# Shaping a minibinder against an EthD domain

Our target is an EthD domain-containing protein from leotiomyceta: MPSYVTVVYPQGAKFNKDYYKSTHMPLVEAKWKQYGLKSWKVLYLPDDAPYTVEAILEFDNIGEFQTAASSPEAKEVLGDIENFSDKQPVIIAGDVAYSG

We start from this 81-residue minibinder: MSFEELLREAKRYLRIVRREARRGSPDALAYFRIFENFLRRIFEQGYANNPEYLELFIIQIKLRPRFARQIAEEERRRRNQ

The predicted pose of the binder on its target:
Amino acid sequence: MPSYVTVVYPQGAKFNKDYYKSTHMPLVEAKWKQYGLKSWKVLYLPDDAPYTVEAILEFDNIGEFQTAASSPEAKEVLGDIENFSDKQPVIIAGDVAYSG
Amino acid sequence: MSFEELLREAKRYLRIVRREARRGSPDALAYFRIFENFLRRIFEQGYANNPEYLELFIIQIKLRPRFARQIAEEERRRRNQ
């Protein structure tokens, strides 16, 4: 069963959507594909939600995400955040328990 | 607080979190939230690409699942009140 990583950026963050789309997400894919990143999608959330942007990353399992997070490439991926957000994201990972 | 002070405090609370978690203490989550707060403050001061901060941020990401059940329980309780 796959695992999903939810990355959410707080509402009110100064967030550069063009950079995220054109530079950051391609960087994430380029660096973490080797660790089982299968797909990703990005949601722009309503102004009254507690978060403004959400990314959902699909991995084959939680162990692959843990490996990606512990990899030499992780600092490059996470260190890029300052280039598009003035707030730290919350990153939440889990295995799929069931699906429909 | 300066970056150096925030970094020192983040490391200090990380040690407390690890000790309290090993003991099975329910207080470990409260210390983890303090640790998270110091990391957010480091990020907001402009040190988001600092190698020591990034190491701690990676640790935050890896530790958070340990507290996920407790965090979810607290959120459910708040919503049901």

Let's begin with the site. The target's helices present nonpolar Ile62, Phe65, Leu78 and Ile81 alongside charged Lys75 and Glu82. A polar loop, Ser85 to Gln88, leads toward a strand carrying Ile91, Ile92 and Ala93. The binder meets this surface with helices 2 and 3 and the loop between them.

All structures here are predicted, and every binding outcome is computed from their interfaces rather than measured. Each trial builds on the best design so far, which we call the baseline.

## The target's loop and the Leu78 patch

Trial 1 is F43T, in helix 2. The binder's Phe43 lies against target Ile81 and the loop from Ser85 to Gln88. The result is a large predicted loss. No reliable binding arrangement emerges, perhaps because threonine is too small to replace the ring.

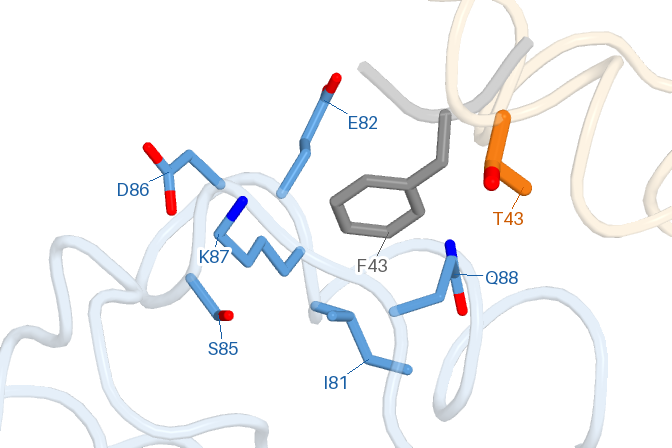
F43T beside target Ile81 and Lys87, with the old side chain gray, the new orange and target residues blue. The close-ups each come from a single predicted structure, whose polar contacts are dashed; a bond that most other predictions lack is treated as absent in the text.

Trial 2, F43Y, adds a hydroxyl to that same loop-facing ring. It is predicted to bind far more weakly. Tyrosine keeps most of the packing and hydrogen-bonds to the backbone of target Glu82 and Ser85. Those bonds may not repay the cost of stripping water from the hydroxyl.

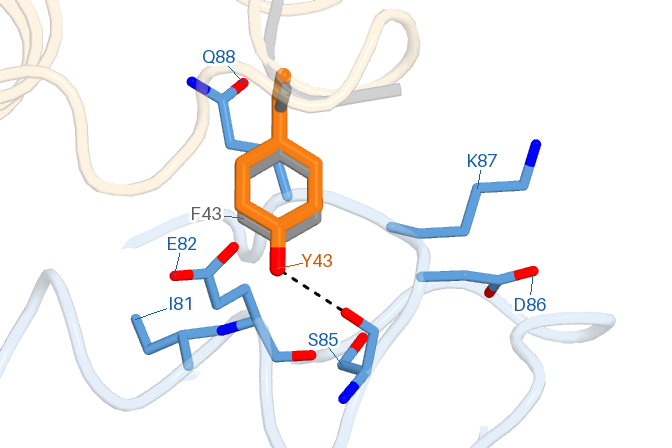
F43Y beside target Glu82 and Ser85.

Trial 3 takes us to helix 3 with L54Y, where leucine touches target Lys75, Leu78 and Gly79. It scores far below the baseline. Tyrosine trades target Gly79 for Ala74, and binder Glu55 loses its salt bridge to target Lys75, suggesting that the bulky ring disturbs its neighbors.

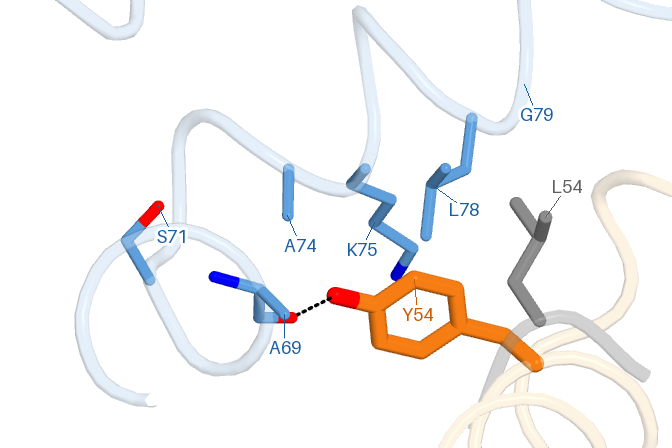
L54Y near target Ala74, Lys75 and Leu78.

Trial 4 is F57N. This helix 3 phenylalanine spans target Leu78, Ile81, Gln88 and Pro89. The substitution is expected to hurt badly. Asparagine only grazes Leu78 and Gln88, and binder Ile58 loses Leu78 too. A short polar group probably covers this greasy patch poorly.

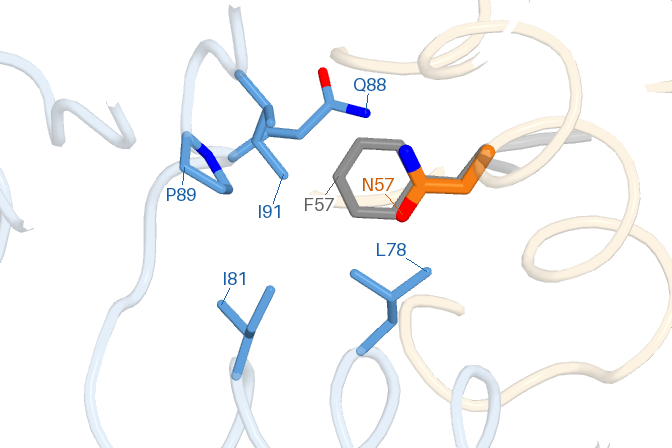
F57N facing target Leu78, Ile81 and Gln88.

Trial 5 combines E55D, F57E, I61L and R64K. Besides Phe57's patch, these involve Glu55's bridge to target Lys75, Ile61's packing against target Phe65, Leu78 and Ile91, and Arg64's light touch on the strand. We get a large predicted loss. Asp55 keeps the bridge and Leu61 still packs, but Glu57 offers only a hydrogen bond to target Gln88. Its charge is a plausible cause, though not isolated.

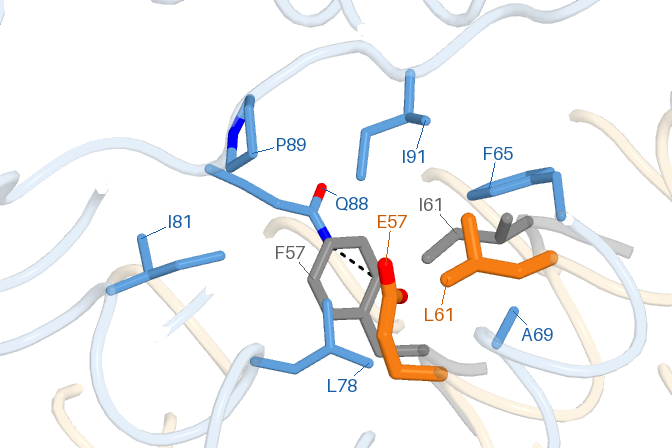
I61L and F57E near target Phe65, Leu78 and Ile91.

## Along the binder's helix 3

Trial 6, K62H, replaces a lysine that hydrogen-bonds to target Ser70. It scores about level with the baseline, so lysine stays. Histidine keeps that bond, adds one to the backbone of target Gln66, and rests against Gln66, Ala69 and Ser70. Notice that extra contacts need not bring a predicted gain.

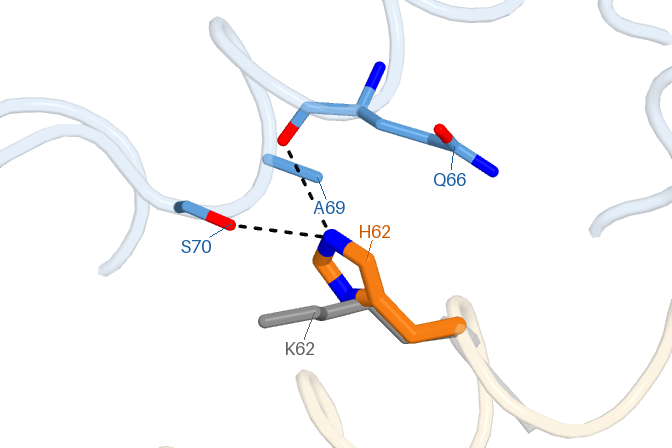
K62H beside target Gln66, Ala69 and Ser70.

Trial 7, F57R, returns to the ring covering target Leu78 and Ile81. Predicted binding is far weaker. The binder cannot be placed with confidence, plausibly because a charged group suits those nonpolar residues poorly.

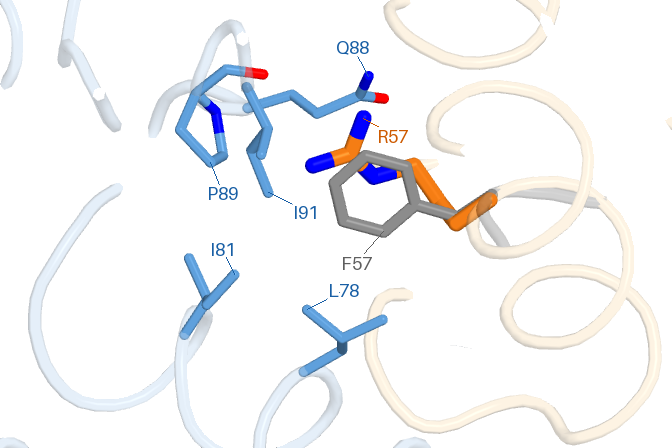
F57R overlaid on the baseline pose, near target Leu78 and Ile81.

Trial 8 is Y53S, at a tyrosine that hydrogen-bonds to target Gln88. It scores far below the baseline. Serine makes no lasting target contact. It has a hydroxyl too, but apparently lacks the reach that the ring provides.

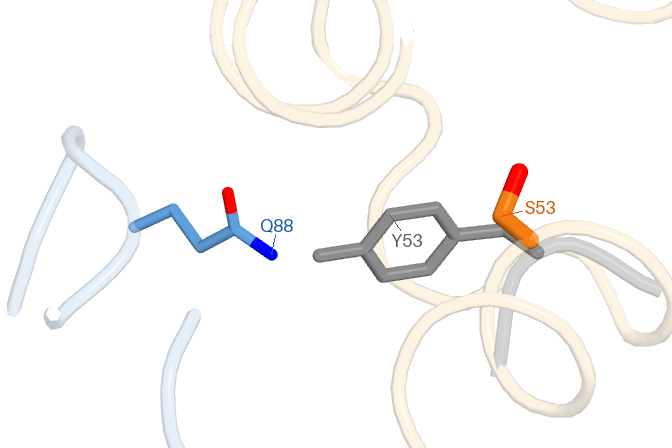
Y53S opposite target Gln88.

## Around the target's Glu82 and Gln88

Trial 9 joins F43Y, N49E, Y53F and P65L. Binder Phe43 and Tyr53 hold the target's loop, Asn49 touches target Gly79 and bonds to Glu82, and Pro65 grazes target Gln66. The set brings a predicted loss. Phe53 cannot make the Gln88 bond, and Glu49 puts like charge near Glu82, while Leu65 gains target Ile62, Phe65, Gln66 and Ala93. That packing might explain why the loss is smaller than with F43Y alone.

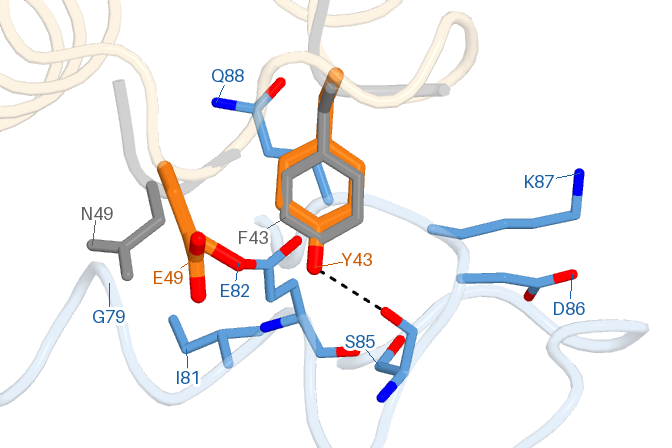
F43Y and N49E near target Gly79, Glu82 and Ser85.

Trial 10, R40A, trims a helix 2 arginine resting on target Gln88. Predicted binding is essentially unchanged, and the baseline stands. Alanine has a backbone hydrogen bond with Gln88, so the long side chain seems dispensable.

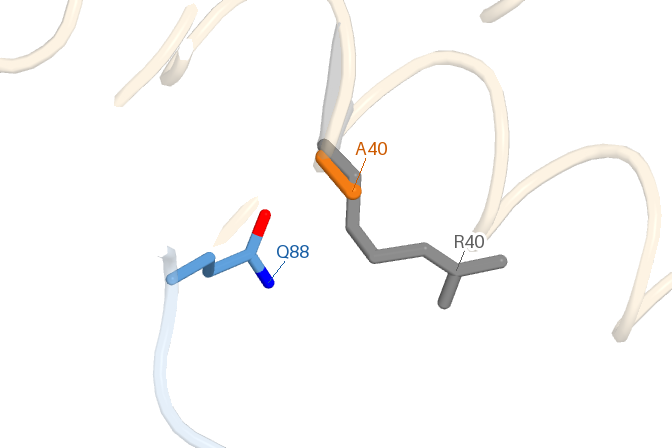
R40A beside target Gln88.

Trial 11 makes L39T, F43E, P51M and L54F. Binder Leu39 and Pro51 skim target Gln88 and Lys75 respectively, while Phe43 covers the target's loop and Leu54 its Leu78. Together they are expected to hurt greatly. The complex is too uncertain to read, but positions 43 and 54, each sensitive alone, are natural suspects.

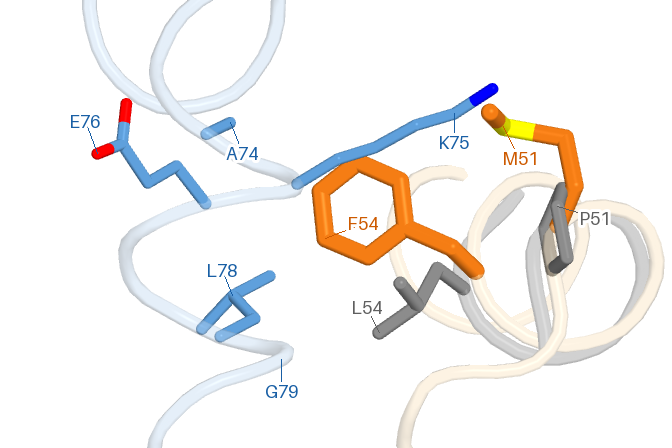
L54F and P51M overlaid on the baseline pose, near target Lys75 and Leu78.

Trial 12 is R40P, N49S, Y53F and F57D. Binder Asn49 bonds to target Glu82, and the other three all touch target Gln88. The predicted loss is large, and no dependable pose appears. Proline may distort helix 2, and aspartate may be unwelcome on the nonpolar patch.

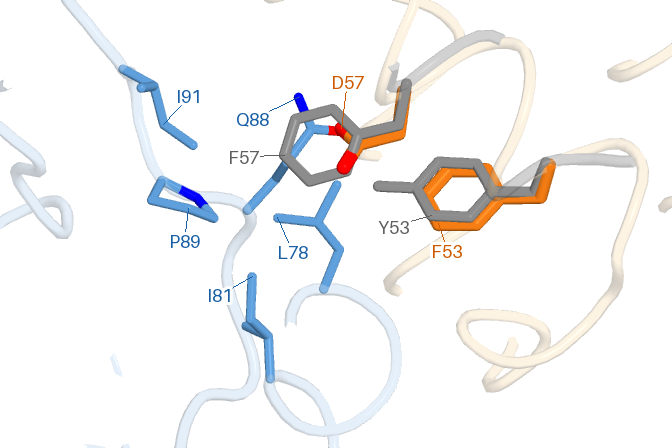
F57D and Y53F overlaid on the baseline pose, near target Leu78 and Gln88.

Trial 13 brings F43M, A48I, R64Y and P65R. Phe43 packs against the target's loop, whereas Ala48, Arg64 and Pro65 only brush target Glu82, the strand and Gln66, respectively. It scores far below the baseline. Without a trustworthy pose, losing the ring at 43 is only a guess at the cause.

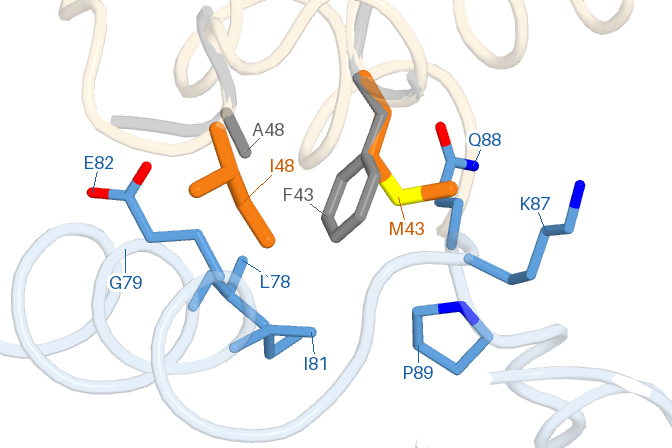
F43M and A48I overlaid on the baseline pose, near target Ile81 and Glu82.

Trial 14 combines R40M, F43Y, A48N and F57Y, changing both rings that touch target Ile81, plus residues beside target Gln88 and Glu82. This design is predicted to bind much more weakly. Its placement is uncertain, and since F43Y alone could account for the loss, we learn little about the others.

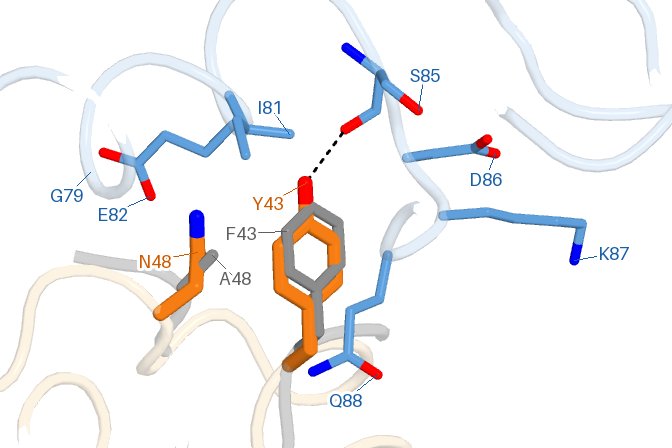
F43Y and A48N near target Ile81, Glu82 and Gln88.

## The target's Phe65 patch and the wider interface

Trial 15 is P65I, at the helix 3 proline that grazes target Gln66. It is predicted to bind more tightly and becomes the baseline. Isoleucine reaches target Ile62, Phe65 and Ala93, probably burying nonpolar surface that proline leaves uncovered. Removing proline may also steady the helix.

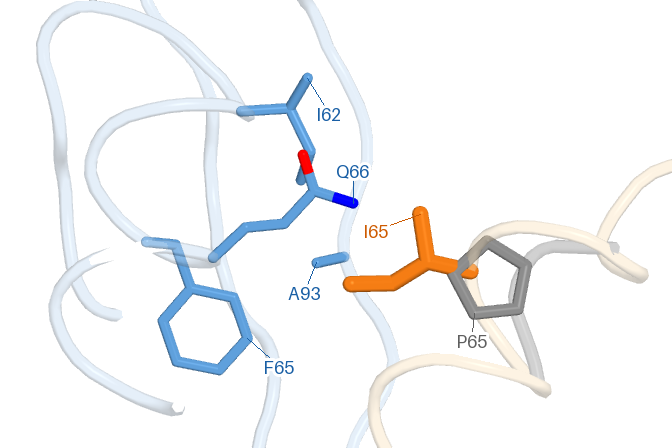
P65I facing target Ile62, Phe65 and Ala93.

Trial 16 makes R40Q, Q60T, K62N and I65S. Binder Arg40 now skims target Gln88, Gln60 and Lys62 bond to target Gln88 and Ser70, and Ile65 covers its new patch. We see a large predicted loss. Gln40 engages Gln88, but the bonds from 60 and 62 vanish, and Ser65 scarcely reaches target Ala93. Lost nonpolar packing probably contributes.

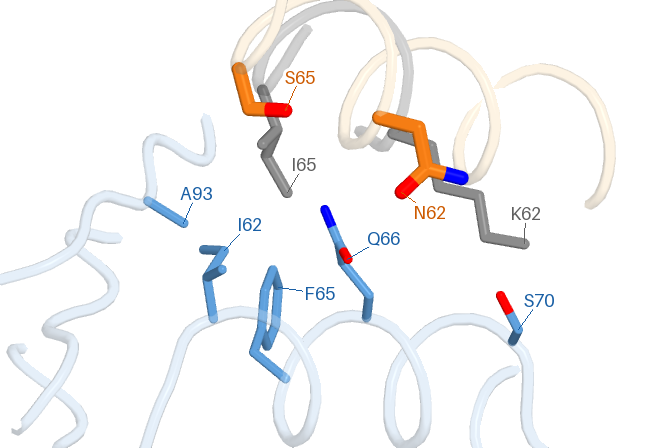
I65S and K62N near target Phe65, Ser70 and Ala93.

Trial 17, I34V, shortens a helix 2 residue with no persistent target contact. It scores about the same and is not kept. Valine makes no lasting contact either, which likely explains the indifference.

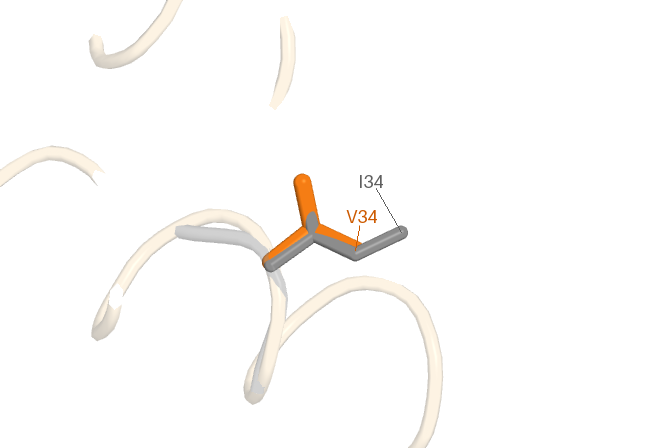
I34V, with no target residue close enough to draw.

Trial 18 is R40K, F43W, E44D and E55R. Arg40 and Phe43 face the target's loop, while Glu44 and Glu55 form salt bridges with target Lys87 and Lys75. The set is expected to hurt severely. Tryptophan still packs, but both bridges disappear: aspartate may be too short, and arginine carries the same charge as lysine. We cannot separate these effects from the larger ring's.

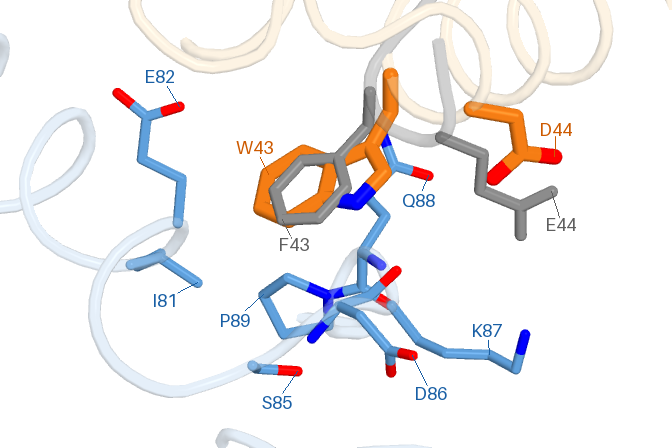
F43W and E44D beside target Asp86, Lys87 and Gln88.

Trial 19 combines A48G, F57L, K62L and R69Q. Binder Ala48 brushes target Gly79 and Glu82, Phe57 covers the Leu78 patch, Lys62 bonds to target Ser70, and Arg69 has no stable contact. The result is a predicted gain, and all four are kept. Gly48 makes a backbone hydrogen bond with Glu82, Leu57 retains Leu78, Leu62 meets target Gln66, and Gln69 skims target Ile62 and Gln66. Binder Asn49 and Gln60 lose their hydrogen bonds. Leucine may preserve enough nonpolar character at 57, but the contacts don't clearly explain the gain, and no single substitution can claim it.

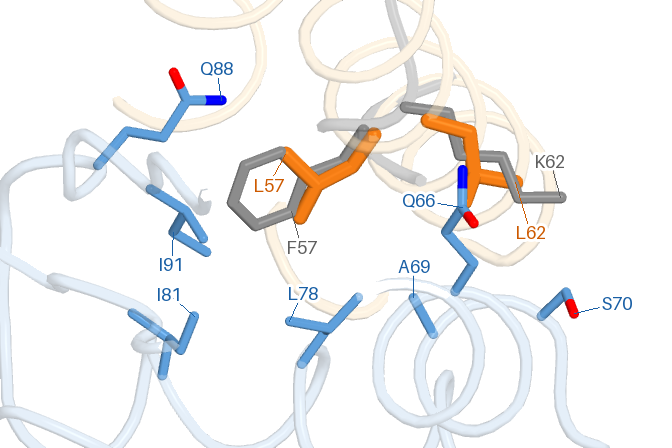
F57L and K62L near target Gln66, Ser70 and Leu78.

## The whole interface

The best design carries A48G, F57L, K62L, P65I and R69Q, and is predicted to bind more tightly than the start, with a confidently modelled interface.

Here is its sequence: MSFEELLREAKRYLRIVRREARRGSPDALAYFRIFENFLRRIFEQGYGNNPEYLELLIIQILLRIRFAQQIAEEERRRRNQ

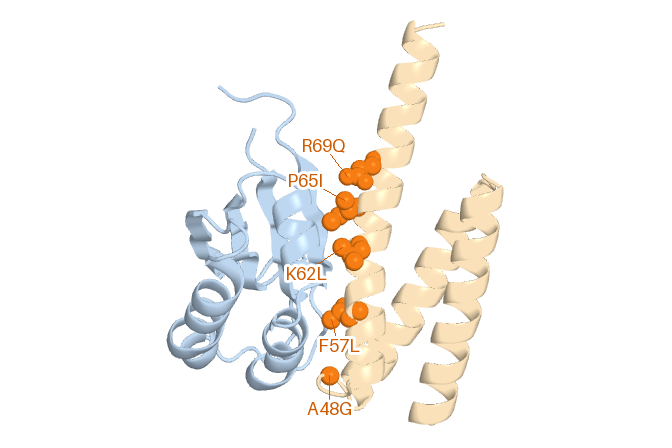
The final complex, with the target pale blue, the binder pale orange and side chains changed from the start as orange spheres.

So what does this target want? The predictions favor a nonpolar face on binder helix 3: Leu54, Leu57, Ile58 and Ile61 around target Leu78, extended by Ile65 onto target Ile62, Phe65 and Ala93. Against the target's loop, they favor phenylalanine at 43 and a tyrosine at 53 that reaches Gln88. Acidic residues at 44 and 55 complement the target's lysines, although neither is tested alone. Binder positions 34, 40 and 62 tolerate the single substitutions tried.

The predictions argue against threonine or even tyrosine at 43, serine at 53, tyrosine at 54, and polar or charged side chains at 57.